Our target is a ubiquitin related modifier 1 family protein from Ruminiclostridium papyrosolvens, possibly just one domain of it.

Here is its sequence: MVNVEVSKAICDIGTRQIENSNITISEMLNLLSQESEVFRRNVFTEENEISSHILIFVNSSDYRAKGGADYVLNDNDDIKILALLGGG

The binder is a 125-residue nanobody, which starts out as: DVQLVESGGGLVNPGGSLRLSCAASGRTFSRSIMGWFRQAPGKEREFVVAIASGGATADAVSLEGRFTISRDNAKNTVYLQINSLRPEDTAVYYCASMGYYYSGGDKQVDNNQYWGQGTLVTVSS

Backbone model:
């Protein structure tokens, strides 16, 4: 079981639990995009790449330090998806 | 090479406030995403807040806005302001650097997440 938390800055999904192991972060993001068009618009660029204002943590590690969007989810992983907003 | 040194931890009363500092050294500070994490006794380390080089921020939703990050590029320092302290905020607070994306967009850089040694915040009961 993987716990996924989506910041309200992105959309209203909130928290999800994913039963399936052996999916990648990319596949997980696609599943969430099927649930919410707002998620898709805020997370992906027009070229279907993950936007640079999106942070994804896997157990306190930036997903890019764990191999990027091809990282395969493990049971008990905690995933946090956040948006960098504002600026000043 | 990035080196991070936290300071400002200590014993505080509930309802109080505390400001933590993270002095960074290295040429990548101004291009890095900086963040704060914390680890309470017996728990996993958790994300608190992050700030991008341009000042955009993200924070953990469960912390209800009590934690504010800022950066001072002239001093190569990142700050964490903690307000309305509660006993459950007792933890070691870690500064982190996630230096990337100015070097080619979203490209991955191995070992680009650096940690300080942490500063202990204890909120009395």
């Amino acid at each position: 079981m993987v716990n996924v938390e989506v910041s309200k800055a992105i959309c209203d999904i909130g928290t999800r639990q994913i039963e399936n192991s052996n999916i990648t972060i990319s596949e997980m993001l696609n599943l969430l995009s099927q649930e919410s068009e707002v998620f898709r618009r805020n997370v992906f660029t027009e070229e279907n790449e993950i936007s640079s204002h999106i942070l994804i943590f896997v157990n306190s590690s930036d997903y890019r330090a764990k191999g990027g969007a091809d990282y395969v989810l493990n049971d008990n992983d905690d995933i946090k998806i956040l948006a960098l907003l504002g600026g000043g | 090479d990035v080196q991070l040194v936290e300071s400002g931890g200590g014993l505080v009363n509930p309802g109080g406030s505390l400001r933590l500092s993270c002095a960074a050294s290295g040429r990548t500070f101004s291009r890095s995403i900086m963040g704060w994490f914390r680890q309470a006794p017996g728990k996993e380390r958790e994300f608190v807040v992050a700030i991008a080089s341009g000042g955009a921020t993200a924070d953990a939703v469960s912390l209800e806005g009590r934690f504010t990050i800022s950066r001072d590029n002239a001093k190569n320092t990142v700050y964490l302001q903690i307000n309305s302290l509660r006993p459950e905020d007792t933890a070691v607070y870690y500064c982190a650097s996630m230096g990337y994306y100015y070097s080619g967009g979203d490209k991955q850089v191995d070992n680009n997440q650096y940690w300080g040694q942490g500063t202990l915040v204890t909120v009395s009961s």

We number sequentially along each chain, without an antibody scheme. The site on the target combines hydrophobic strand residues, including Phe57 and Leu82, a polar stretch from Ser60 to Ala65, and the tail from Leu84 to Gly88. Every structure and outcome here is computed, by predicting the complex and evaluating its interface, and none is measured. Each candidate is built from the best design so far, the parent, and compared with it.

We begin with valine in place of the binder's Ala52, a CDR2 residue that rests against the target's Leu84. The modelled interface deteriorates sharply, and the nanobody can no longer be placed with confidence. Valine adds only two methyl groups, so this contact probably has very little room to spare.

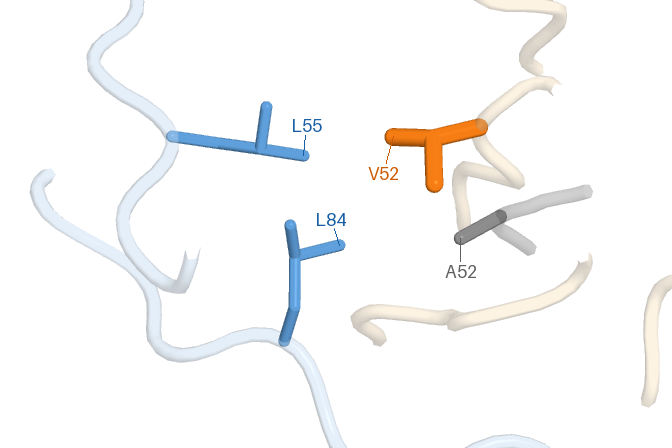
Valine in place of Ala52 beside the target's Leu55 and Leu84, with the old side chain gray, the new one orange and target residues blue. These views use one predicted model apiece and draw its polar contacts as dashes; some don't hold up in repeat predictions, and the text doesn't count them.

The next candidate has valine in place of Ala56 and aspartate in place of Tyr101. Ala56, in CDR2, lies against the target's Leu84 and Leu85, while Tyr101, in CDR3, only grazes its Ser52. The pair is predicted to destabilize the complex severely, and no reliable arrangement emerges. Crowding at the tail or the new charge could be responsible; we cannot separate them.

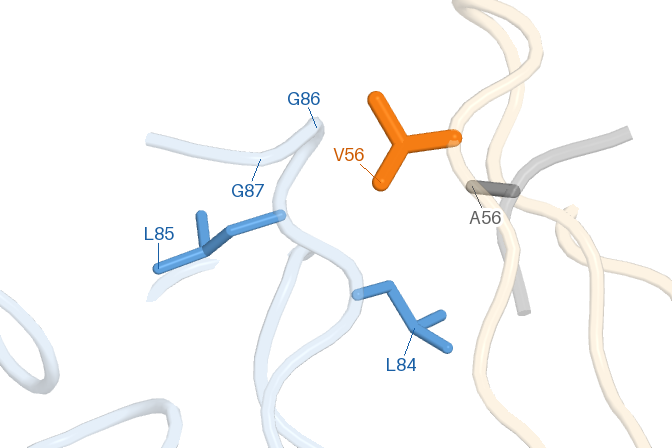
Valine in place of Ala56, with the target's Leu84, Leu85, Gly86 and Gly87.

Now take valine in place of Ala58, together with lysine in place of Tyr100. The CDR2 alanine sits against the target's Leu84, and the CDR3 tyrosine brushes its Arg64. By the model, this candidate is far less likely to bind, and its position is uncertain. Valine may be too bulky, or lysine may repel the arginine, but neither edit is tested alone.

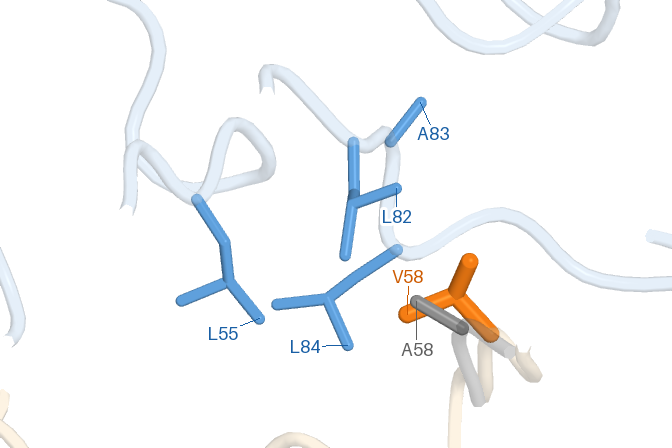
Valine in place of Ala58, with the target's Leu55, Leu82, Ala83 and Leu84.

What about phenylalanine in place of Ala58, as the only edit at that Leu84 contact? Predicted binding is much weaker, with no dependable geometry. An aromatic ring can suit a leucine-rich surface, but it needs space, and the space here seems to be alanine-sized.

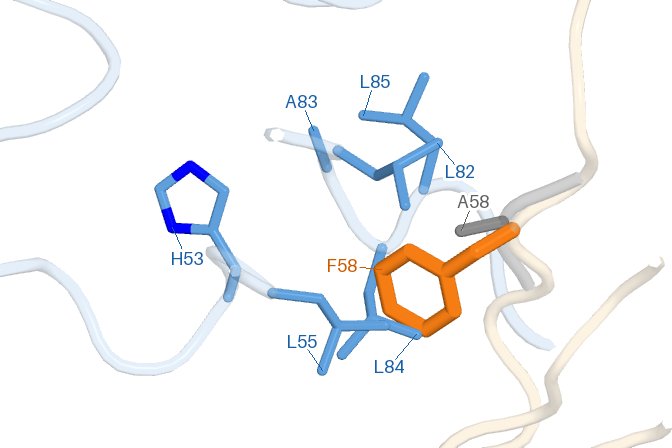
Phenylalanine in place of Ala58, laid onto the parent's pose, with the target's His53, Leu55 and Leu82 through Leu85.

We return to the other side of the target's Leu84 contact, with tryptophan in place of Ala52. Here the modelled interface deteriorates badly, and the model cannot settle on a complex. Valine and tryptophan differ greatly in shape, yet both exceed alanine in size, which points to crowding.

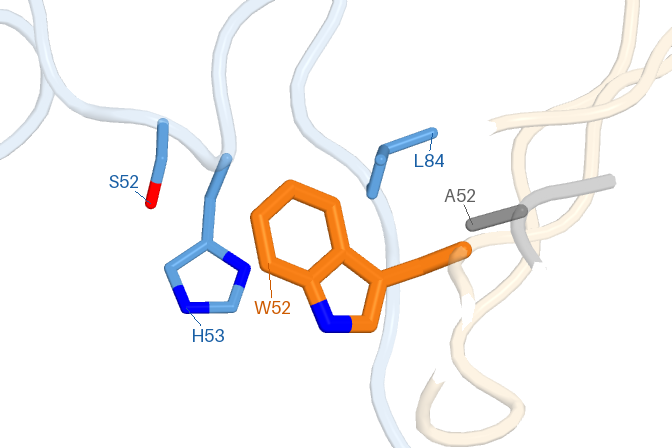
Tryptophan in place of Ala52, with the target's Ser52, His53 and Leu84.

Next comes asparagine in place of Asp59, a CDR2 residue in glancing contact with the target's Leu82. The modelled interface is essentially unchanged, and we keep the parent. Asparagine makes the same faint contact, suggesting that the negative charge matters little here.

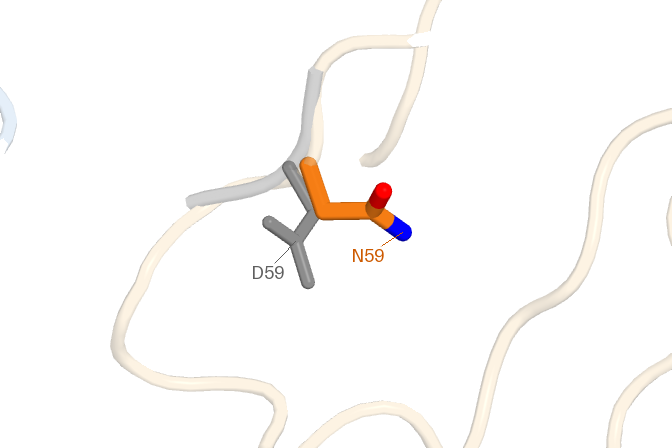
Asparagine in place of Asp59, with no target residue near enough to draw.

Consider alanine in place of Gly54, where CDR2 skims the target's Gly87 and Gly88. This candidate is predicted to bind about as tightly as the parent. Alanine skims only Gly87; elsewhere, the binder's Met98 meets the target's Asp62, and its Asn111 gains a backbone-to-backbone hydrogen bond with Ala65. Those extra contacts bring no clear gain, and the edit is left behind.

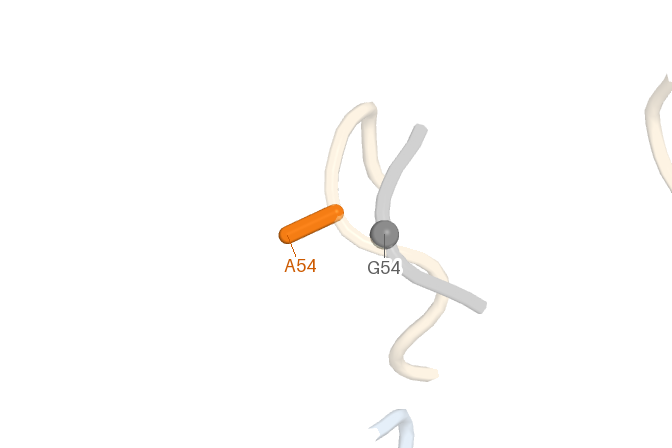
Alanine in place of Gly54, with no target residue close enough to appear.

Over in CDR3, we have serine in place of Gln113, whose side chain hydrogen-bonds to the backbone of the target's Ser60 and Asp62. The edit is predicted to destabilize the complex greatly, leaving no trustworthy placement. Serine is also polar, but it is probably too short to reach those backbone groups, and its hydroxyl cannot reproduce an amide's bonding pattern.

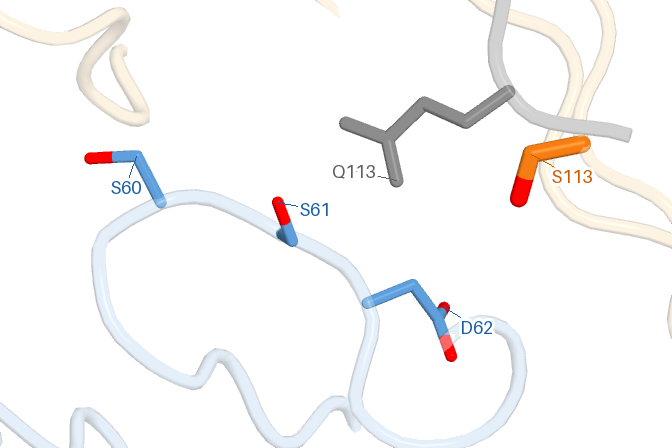
Serine in place of Gln113, with the target's Ser60, Ser61 and Asp62.

Then there is valine in place of Thr57, a CDR2 residue whose backbone hydrogen-bonds to the backbone of the target's Leu85. The modelled interface improves, and this candidate becomes the parent. The hydrogen bond remains, so the contacts do not explain the gain. Valine keeps threonine's branched shape while trading a hydroxyl for a methyl, which may better suit the neighbouring target leucines.

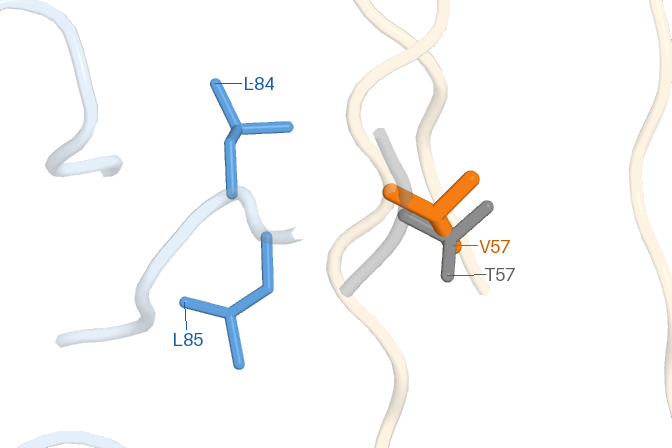
Valine in place of Thr57, with the target's Leu84 and Leu85.

Onto that parent go tyrosine in place of Ala58 and aspartate in place of Asn111. The alanine contacts the target's Leu84, and the asparagine, in CDR3, leans on its Arg64. The model finds binding far less likely and offers no reliable complex. Aspartate might be expected to complement arginine, but its effect is hidden here, since a ring like tyrosine's at position 58 could account for the whole loss.

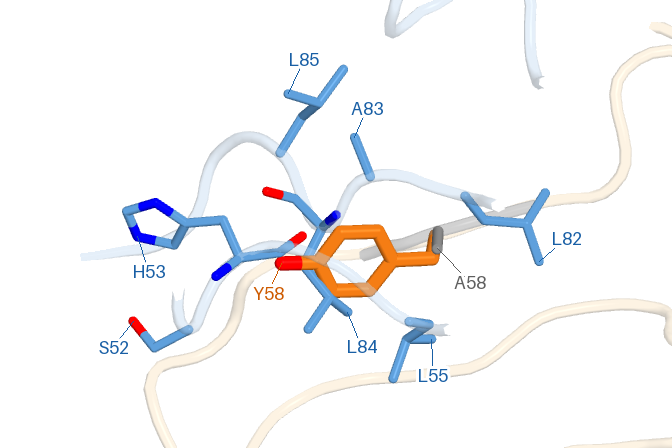
Tyrosine in place of Ala58, laid onto the parent's pose, with the target's Ser52, His53, Leu55 and Leu82 through Leu85.

Another pairing puts isoleucine in place of Ala58, against the target's Leu84, and serine in place of Gln113, the partner of its Ser60 and Asp62 backbone. This nanobody is predicted to bind much more weakly, in no well-defined orientation. The serine edit was already damaging by itself, so we learn little about isoleucine, except that it offers no rescue.

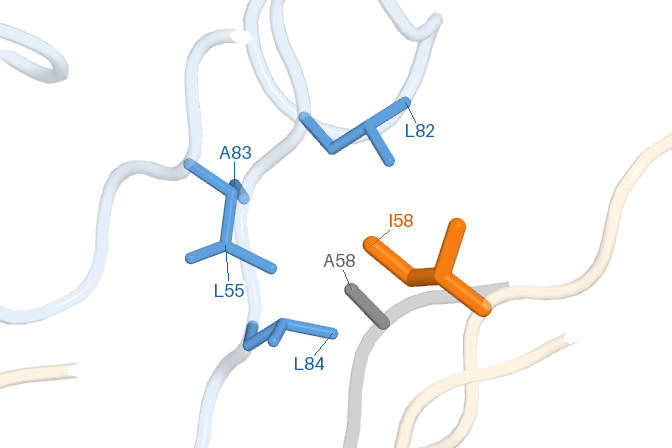
Isoleucine in place of Ala58, with the target's Leu55, Leu82, Ala83 and Leu84.

Now we see leucine in place of Ala58, a single edit facing the target's Leu84. A steep deterioration of the modelled interface follows, and the docking becomes uncertain. Leucine is neither aromatic nor branched next to the backbone, so sheer size is the simplest explanation for all the results at this position.

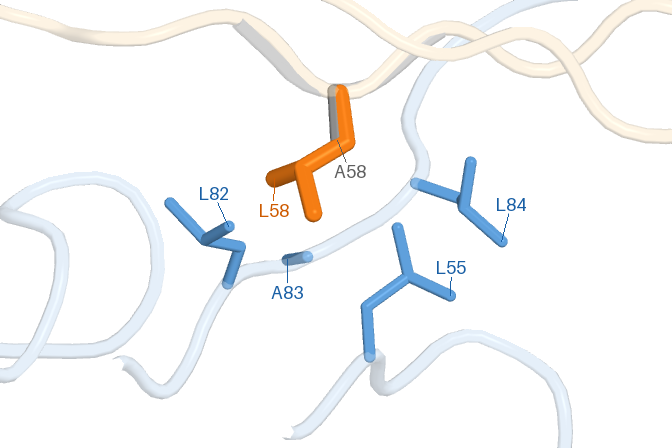
Leucine in place of Ala58, laid onto the parent's pose, with the target's Leu55, Leu82, Ala83 and Leu84.

We move to proline in place of Tyr100, a CDR3 residue with no consistent target contact in the current parent. The edit is predicted to stabilize the complex, and it is carried forward alongside Val57. Proline only just reaches the target's Arg64, which hardly explains the gain. Its ring restricts the backbone, so it may help hold CDR3 in a suitable shape.

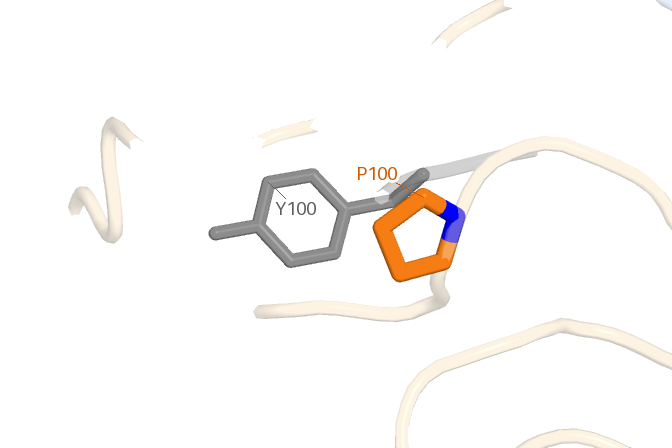
Proline in place of Tyr100, with no target residue within drawing range.

In the same loop comes threonine in place of Asn111, which lies against the target's Arg64. By the model, binding is about as likely as before, so the parent stays. Threonine keeps that contact and adds a hydrogen bond to the arginine's backbone. A new bond need not be a net gain, perhaps because it replaces bonds to water.

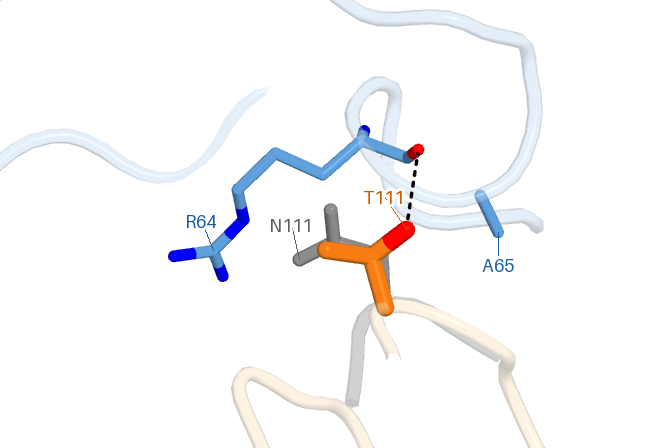
Threonine in place of Asn111, with the target's Arg64 and Ala65.

Back in CDR2, take glutamate in place of Gly54, which in this parent forms a backbone-to-backbone hydrogen bond with the target's Gly88. The modelled interface holds steady, and the edit is not kept. That bond disappears, and glutamate just brushes the target's His53 and Gly87. Since alanine was also tolerated, this position probably lies at an open edge of the site.

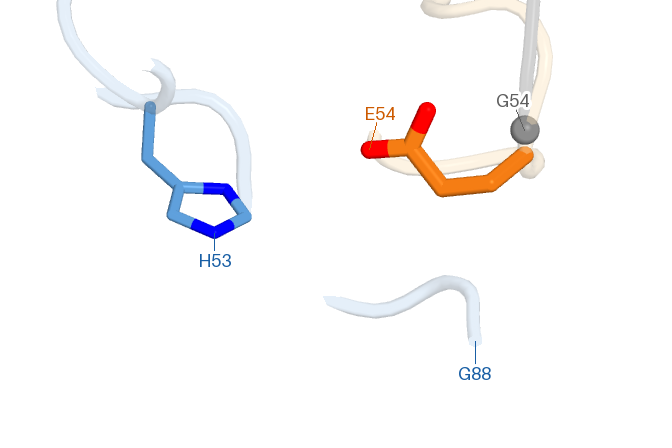
Glutamate in place of Gly54, with the target's His53 and Gly88.

The following candidate combines leucine in place of Ala52 with histidine in place of Gln113. The alanine meets the target's Leu84; the glutamine bonds to its Ser60 and Asp62 backbone and now also lies against Ser61. Predicted binding weakens drastically, and no convincing complex forms in the model. Either edit could be the cause, since leucine adds bulk at an apparently tight spot and histidine changes the hydrogen-bonding geometry.

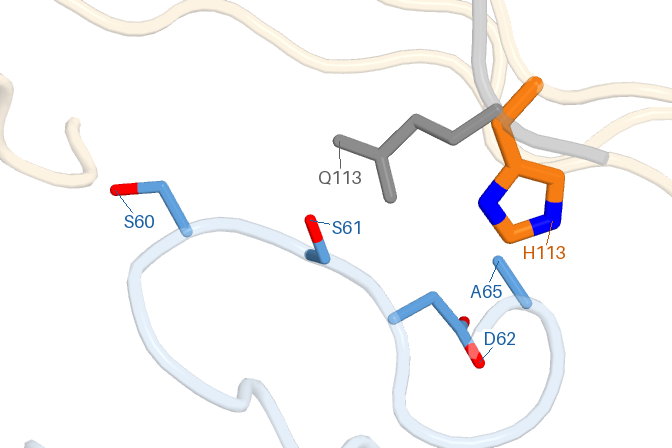
Histidine in place of Gln113, laid onto the parent's pose, with the target's Ser60, Ser61, Asp62 and Ala65.

Next is aspartate in place of Gly55, a CDR2 residue that lightly touches the target's Gly87. The predicted stability of the complex hardly moves, and we stay with the parent. Aspartate makes faint contacts with Leu85 and Gly87, and its charge can probably remain in solvent.

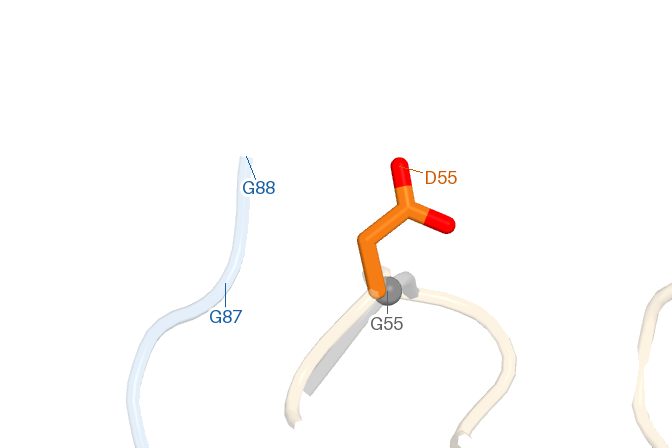
Aspartate in place of Gly55, with the target's Gly87 and Gly88.

Now we combine aspartate in place of Gly55, near the target's Gly87, with threonine in place of Asn111, against its Arg64. This candidate is predicted to bind more tightly, and both edits are kept. Aspartate still only grazes Gly87, threonine again bonds to the Arg64 backbone, and the binder's Pro100 now settles against that arginine. Neither edit helped clearly on its own in this parent, so two small effects may be adding up, and neither gets sole credit.

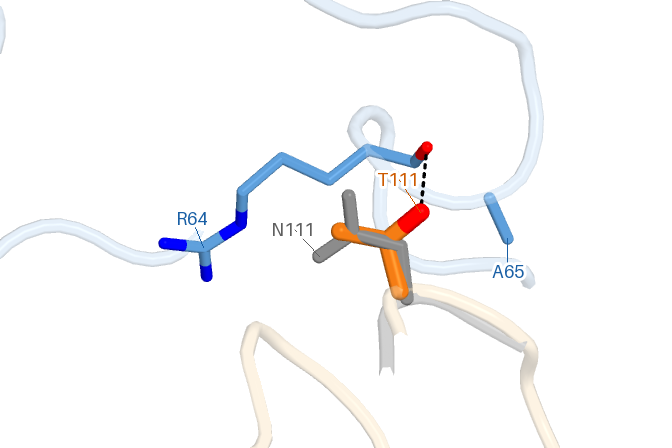
Threonine in place of Asn111, with the target's Arg64 and Ala65.

That candidate is the best of the run, carrying Asp55, Val57, Pro100 and Thr111. Its interface is confidently modelled, and it is predicted to bind far more tightly than the starting design.

Its sequence is: DVQLVESGGGLVNPGGSLRLSCAASGRTFSRSIMGWFRQAPGKEREFVVAIASGDAVADAVSLEGRFTISRDNAKNTVYLQINSLRPEDTAVYYCASMGPYYSGGDKQVDTNQYWGQGTLVTVSS

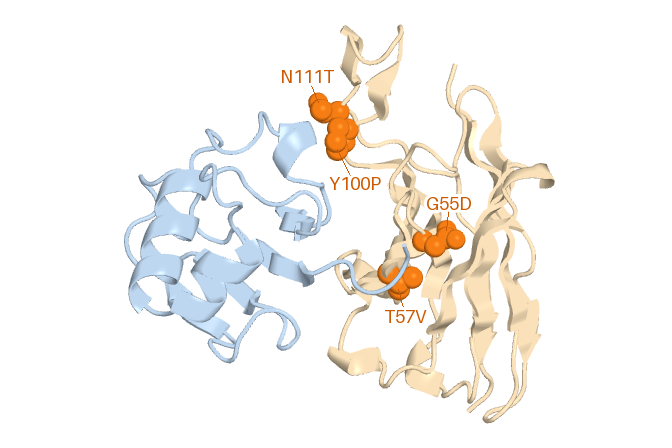
The whole final complex, with the target pale blue, the binder pale orange and side chains that differ from the start as orange spheres.

So what does this target want from a binder? The predictions favor hydrophobic cover for its strands: the binder's framework Phe37 and Phe47 and its CDR3 Met98 meet the target's Phe57, Phe47 also meets Leu82, and Ile33 in CDR1 meets Leu55. The binder's Arg45 adds a hydrogen bond to the target's Ser60. None of these binder residues was edited, so their importance is inferred from contacts alone.

Around the target's Leu84, the predictions favor small side chains: alanine at binder positions 52 and 58, and probably at 56, where the evidence comes from a paired edit. They prefer valine to threonine at 57, with its backbone bonded to the target's Leu85. Along the polar stretch, they favor glutamine at binder position 113, reaching the Ser60 and Asp62 backbone, and proline at 100 beside Arg64. Threonine at 111 is favored in combination with aspartate at 55, while binder positions 54 and 59 tolerate the edits tried. What the predictions warn against most is adding bulk around the target's Leu84, however hydrophobic, and shortening the binder's Gln113.